Target, the arginine repressor from Bacillota: MMRSGRHTTILDIISKMEIETQEELCAELNKQNYKVTQATVSRDIKELRLFKVAGVEKKYKYAYIDEGLNRISPKMQNLFRECVLSMRPAMNQVVIKTLRGNGSNAGMIVDKLNFQEIVGSIAGDDTLLIVTESPEHANVVVEKLNEFLK

Starting design, a 66-residue minibinder: STPEQRRRIRETKQRIRRVLAYLKELNAEKRRKLSQAENPGETAAFIRGFQRALRGARELLRELQQ

Folding the sequences together gives this model.
Amino acid sequence: MMRSGRHTTILDIISKMEIETQEELCAELNKQNYKVTQATVSRDIKELRLFKVAGVEKKYKYAYIDEGLNRISPKMQNLFRECVLSMRPAMNQVVIKTLRGNGSNAGMIVDKLNFQEIVGSIAGDDTLLIVTESPEHANVVVEKLNEFLK
Amino acid sequence: STPEQRRRIRETKQRIRRVLAYLKELNAEKRRKLSQAENPGETAAFIRGFQRALRGARELLRELQQ
Repeated sequence: MMRSGRHTTILDIISKMEIETQEELCAELNKQNYKVTQATVSRDIKELRLFKVAGVEKKYKYAYIDEGLNRISPKMQNLFRECVLSMRPAMNQVVIKTLRGNGSNAGMIVDKLNFQEIVGSIAGDDTLLIVTESPEHANVVVEKLNEFLK
Repeated sequence: STPEQRRRIRETKQRIRRVLAYLKELNAEKRRKLSQAENPGETAAFIRGFQRALRGARELLRELQQ
């Protein structure tokens, strides 16, 4: 599915700014000469599958997972969903436990999601350890992964 | 064992069987594409990961039958 210029602008805005509400997003789009109503923005949020995660400066912010560019197949997504037993933040880290032998599969899938918050990861046989820069970023990773698992 | 424990074991077996099916399909797909892959090293790494996980799934099913 091809993205419109407005959709590309929305993704750019939320990547650079913490946008907490539909009203804030609408205001920012109007500043950039997109003459949009709140109804249009609400539809855009649904079509782009935007969701809210904890912000660093604000309580919440919009985020997204770019499945189109990373091309995670439905089978790969189903594998991740079925093999992940738990995800827990620990300081600036996320610990993911998996079914035996699936640590590396989980790691490869997470790498393909290309989350900006992740510094790196290492996989064992049944464990994936993800490193981020802060506890707040670790929480965002967990929230993004929970959205991916839906 | 209780009825709840038996139900949990059945559900766990079913989950592992679904994972096994996904791994078999993904492994077969990657093996077919290996010679034509843009990144053969990455494709080979997926194959090794799927094969390790296939072994793990079979072992877990064996253990749950006992």

The binder's two helices face a target site comprising a helical stretch from K75 to C83, a loop from L99 to N102, and the helix bearing N105. All structures and outcomes here come from computer predictions assessed at the interface, rather than from measurement. Each round makes one swap in the incumbent, the best binder design so far.

## Round 1

Q: What does R52F, in helix 2, do?

A: Predicted affinity falls sharply. R52 only grazes target G101 and D125, yet with phenylalanine the binder has no reliable placement. An aromatic ring may suit this polar edge poorly.

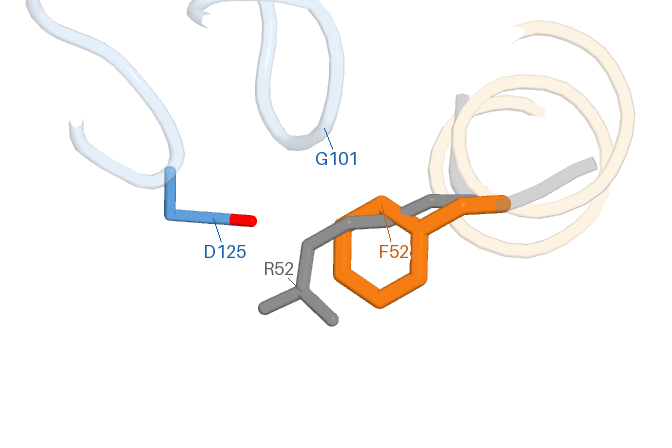
R52F beside target G101 and D125, with the old side chain gray, the new one orange and target residues blue. Only one of the repeated predictions is pictured each time, with dashes for its possible hydrogen bonds; the description keeps to bonds found in a majority of the models.

## Round 2

Q: How does V19I, in helix 1, fare?

A: It is predicted to impair binding severely. V19 rests against target E82 and L99, while the variant finds no dependable pose. There may be no room for the extra carbon.

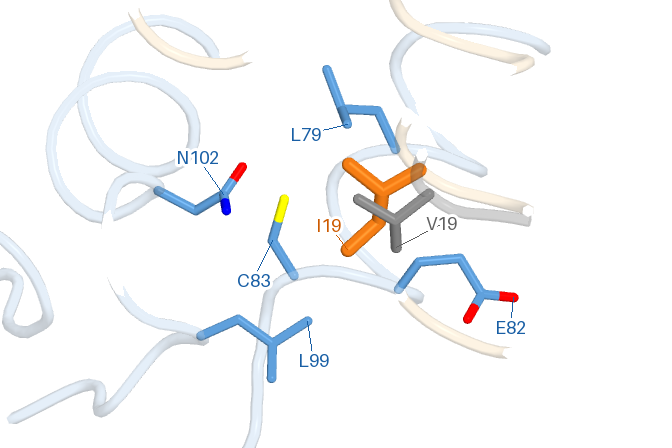
V19I with target L79, E82, C83, L99 and N102.

## Round 3

Q: What follows from Y22E, in helix 1?

A: Predicted binding is greatly reduced. The tyrosine lies against target N78 and L79; with glutamate, docking becomes uncertain. Losing the ring probably costs packing, and target E82 may repel the new charge.

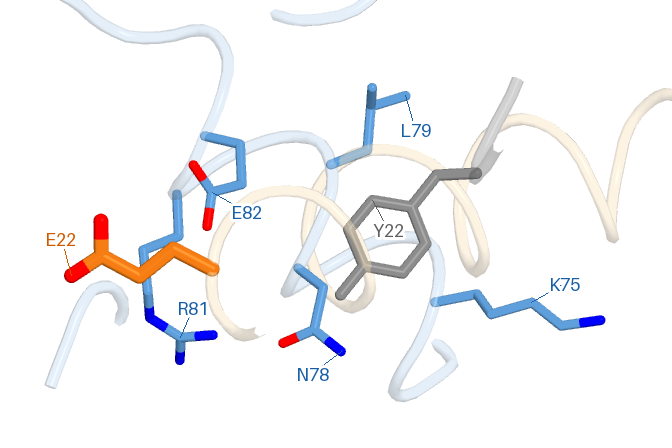
Y22E laid onto the earlier pose, with target K75, N78, L79, R81 and E82.

## Round 4

Q: And L23S, one position along?

A: A much weaker binder is expected. L23 meets target L79, and the serine variant has no convincing pose. A small polar side chain presumably supports this hydrophobic patch poorly.

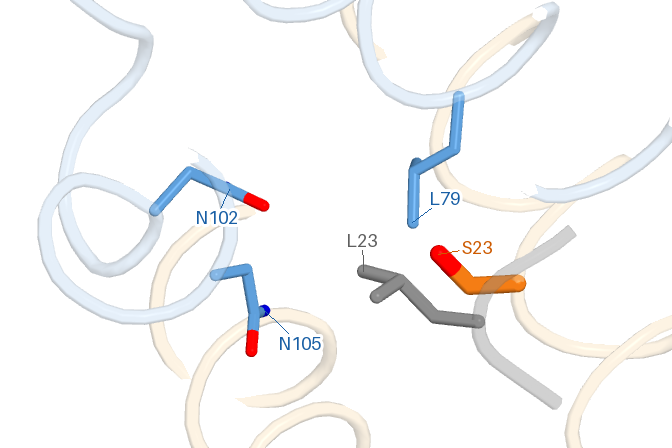
L23S with target L79, N102 and N105.

## Round 5

Q: What is the effect of A53K, in helix 2?

A: It is computed to be highly unfavorable. Alanine brushes target R100, G101, N102 and N105, whereas lysine leaves the complex ill-defined. Its long side chain likely crowds the loop.

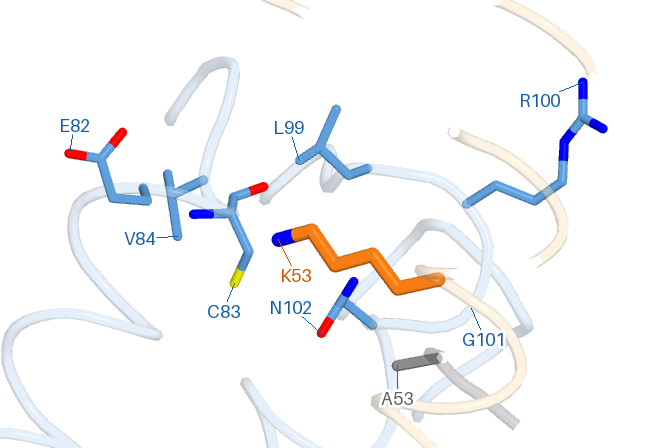
A53K laid onto the earlier pose, with target E82, C83, V84 and L99 through N102.

## Round 6

Q: How does E42I, also in helix 2, compare?

A: Predicted affinity drops steeply. E42 forms a salt bridge with target K112, which isoleucine cannot do, and no reliable pose emerges. The charge pair may help position the starting design.

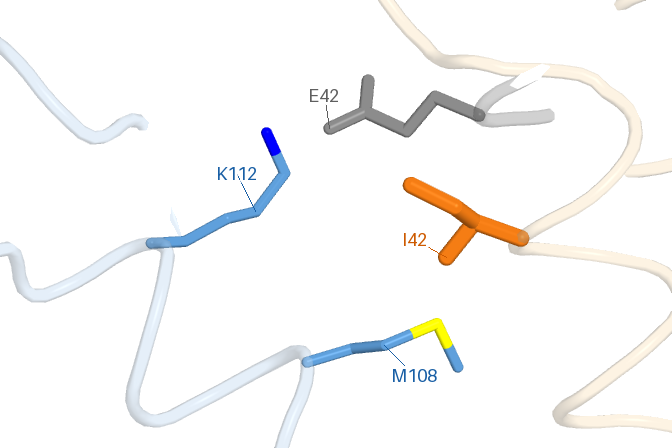
E42I laid onto the earlier pose, with target M108 and K112.

## Round 7

Q: What does R17E, a charge reversal in helix 1, do?

A: It is predicted to improve binding and joins the incumbent. Neither residue holds a target contact, but binder G49 gains a backbone hydrogen bond to target N105. The effect seems indirect, perhaps easing repulsion within an arginine-rich helix.

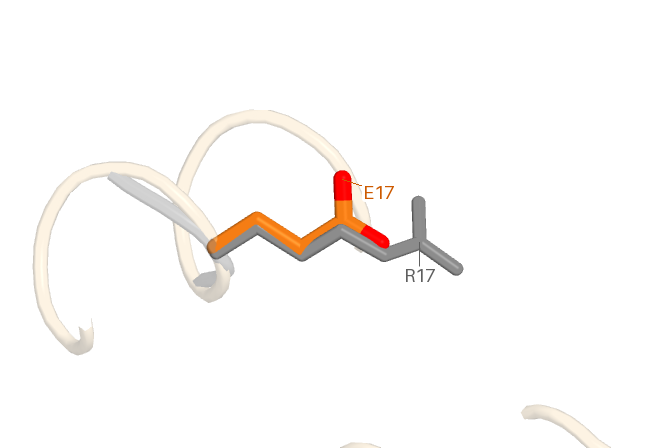
R17E, with no target residue near enough to draw.

## Round 8

Q: What about L20E, one turn further on?

A: Predicted affinity rises sharply, and the incumbent now carries R17E and L20E. Position 20 has no lasting target contact before or after, but the pose changes. Binder R15, R18 and F46 gain packing against target L99, E82 and K75, respectively. Binder R15 loses its hydrogen bond to the target V84 backbone, while V19 leaves target L99 and L23 leaves target L79. This reseating may explain the gain, though its cause is unclear.

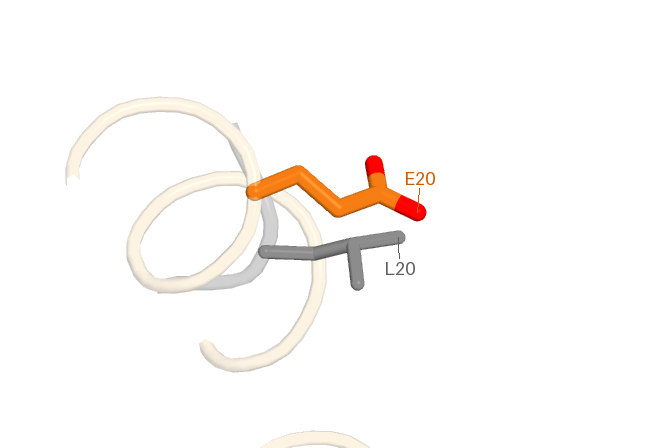
L20E, with the old binder laid onto the new pose and no target residue close enough to show.

## Round 9

Q: How does A57I, in helix 2, turn out?

A: The variant is expected to be a far weaker binder. A57 sits against target L99; with isoleucine, the binder cannot be placed reliably. The branched side chain probably overfills a snug fit.

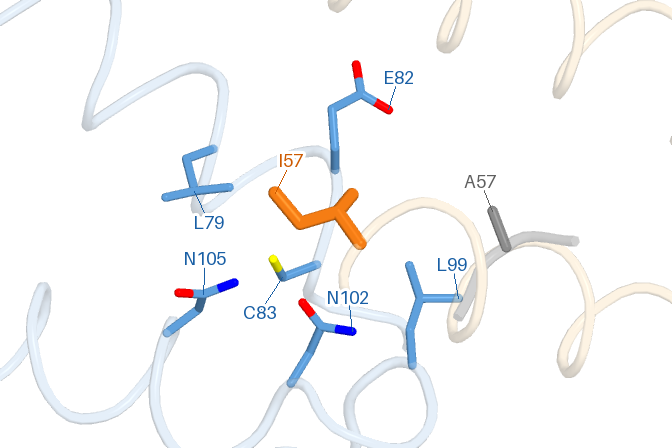
A57I laid onto the earlier pose, with target L79, E82, C83, L99, N102 and N105.

## Round 10

Q: What comes of E59N, in helix 2?

A: Predicted binding is much reduced. E59 lies along target R100 and forms a salt bridge with it; neutral asparagine keeps neither contact, the likely cause. The binder also shifts, bringing Y22 and L26 onto target L79 but breaking the hydrogen bond from R15 to the target E82 backbone.

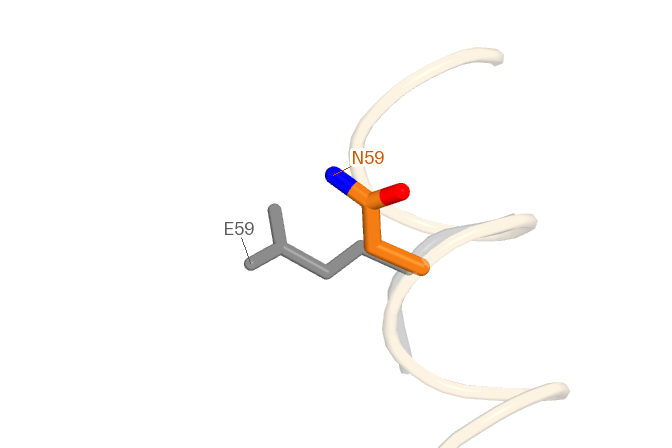
E59N, with the old binder laid onto the new pose and no target residue within drawing range.

## Round 11

Q: What does E29Y, in helix 1, bring?

A: It is computed to be strongly unfavorable. A salt bridge with target K75 gives way to packing on that lysine. The pose moves, and although binder E25 now pairs with K75, binder R15 loses its salt bridge and hydrogen bond to target E82. The original pairing may keep the helix aligned.

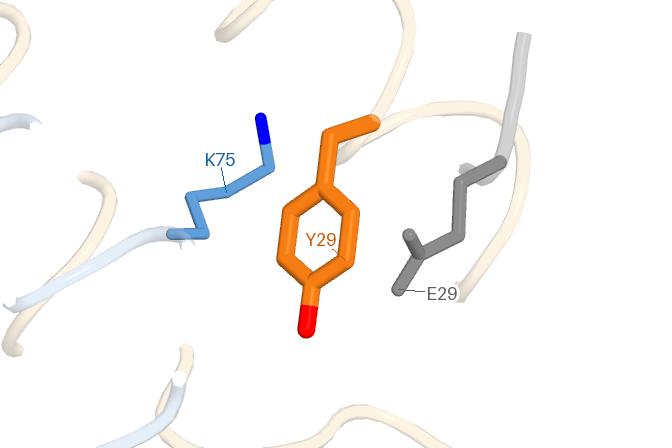
E29Y with target K75.

## Round 12

Q: How does A44E, in helix 2, fare?

A: Predicted binding is essentially unchanged, so the incumbent stays. Neither side chain steadily touches the target, and extra negative charge alone appears insufficient to help.

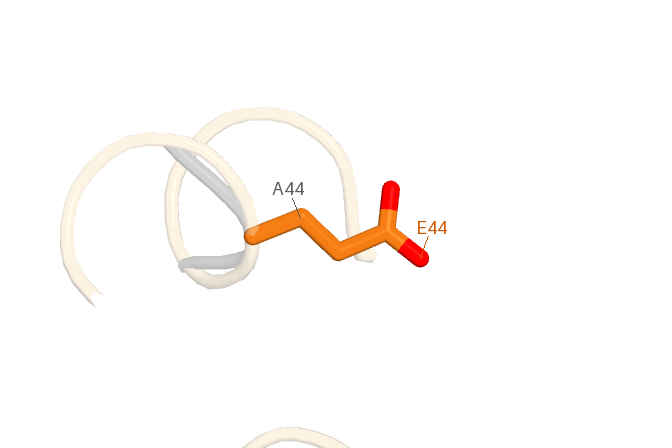
A44E, with no target residue near enough to draw.

## Round 13

Q: What happens with R15W, in helix 1?

A: Predicted affinity falls a long way. Arginine packs against target E82 and L99, with a salt bridge to E82 and a hydrogen bond to its backbone. In an altered pose, tryptophan touches target L79, E82, C83 and L99 but makes neither polar link. Broader packing apparently cannot replace them.

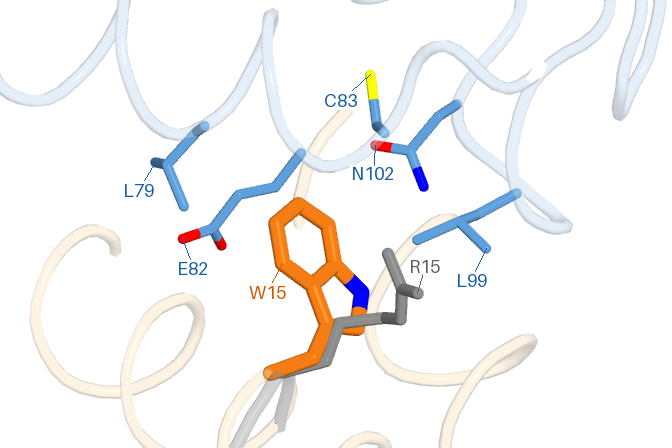
R15W, with the old binder laid onto the new pose, beside target L79, E82, C83, L99 and N102.

## Round 14

Q: And G56V, in helix 2?

A: It is predicted to impair binding greatly. Glycine skims target L99, R100 and N102, and valine leaves no trustworthy pose. A branched side chain likely blocks the helix's close approach to the loop.

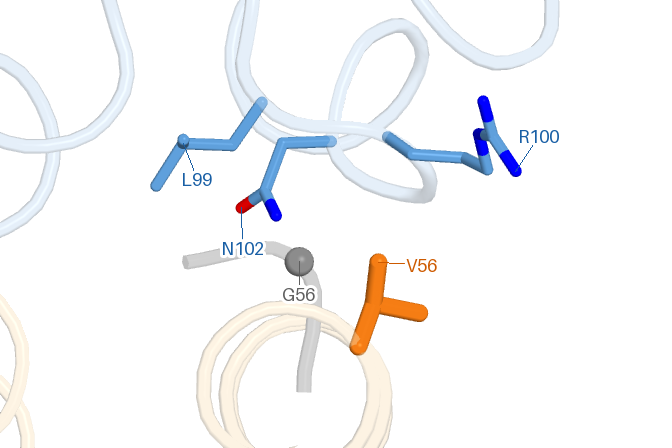
G56V with target L99, R100 and N102.

## Round 15

Q: What does E63G, near the end of helix 2, do?

A: A much weaker binder is expected. The salt bridge to target R100 disappears, and glycine offers no steady contact in return. That loss probably matters, and glycine may also loosen the helix.

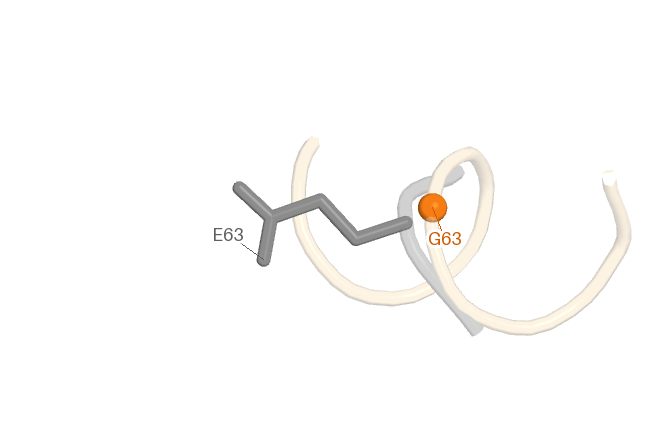
E63G, with the old binder laid onto the new pose and no target residue close enough to show.

## Round 16

Q: How does Y22W, in helix 1, compare?

A: Predicted affinity holds about level, and the incumbent keeps tyrosine. Y22 leans on target N78 and E82, tryptophan on target K75 and N78. Together with Y22E, this suggests that a large ring matters more than its exact shape.

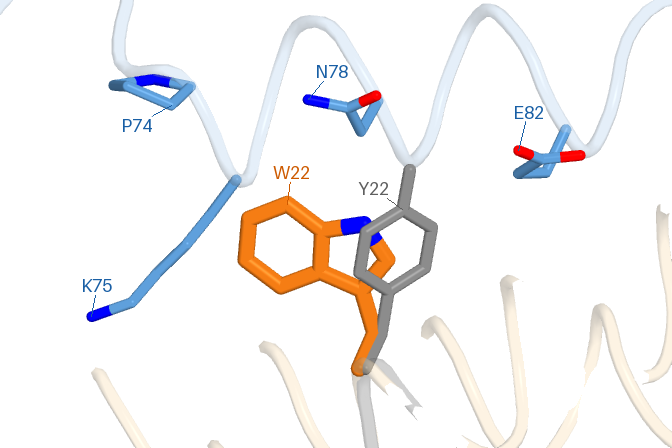
Y22W with target P74, K75, N78 and E82.

## Round 17

Q: What follows from R52H, in helix 2?

A: Predicted binding is sharply reduced. In the incumbent, R52 rests on target G101 and N102, with a backbone hydrogen bond to N102; histidine leaves the placement uncertain. Like phenylalanine, it may lack the reach, flexibility and charge that arginine supplies.

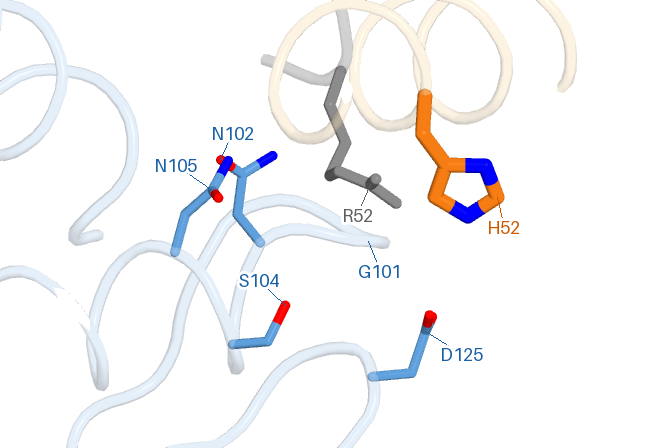
R52H with target G101, N102, S104, N105 and D125.

## What the target wants

The best design carries R17E and L20E. It has a confidently modelled interface and is predicted to bind far more strongly than the start.

Final design: STPEQRRRIRETKQRIERVEAYLKELNAEKRRKLSQAENPGETAAFIRGFQRALRGARELLRELQQ

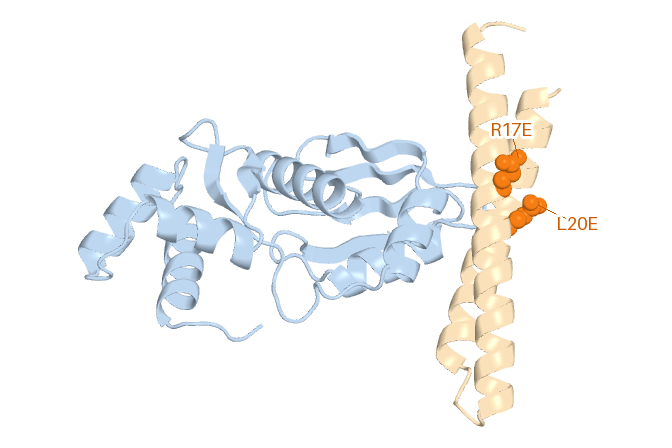
The whole final complex, with the target pale blue, the binder pale orange and the R17E and L20E side chains as orange spheres.

The predictions favor complementary charges: binder R15 and R18 against target E82, binder E29 against target K75, and binder E59 and E63 against target R100. They also favor an aromatic residue at binder position 22 beside target N78. Binder F46 and F50, never swapped, cover target K75, M76, N78 and L79. Along the target's L99 to N102 loop, the preference is for arginine at binder position 52 and small residues at 53, 56 and 57.

The predictions argue against enlarging those small residues or binder V19, trading salt bridges for packing, and, at least in the starting pose, giving up binder L23 or E42. Both computed gains come from glutamates in helix 1 with no steady target contact, so positions outside the interface deserve attention too.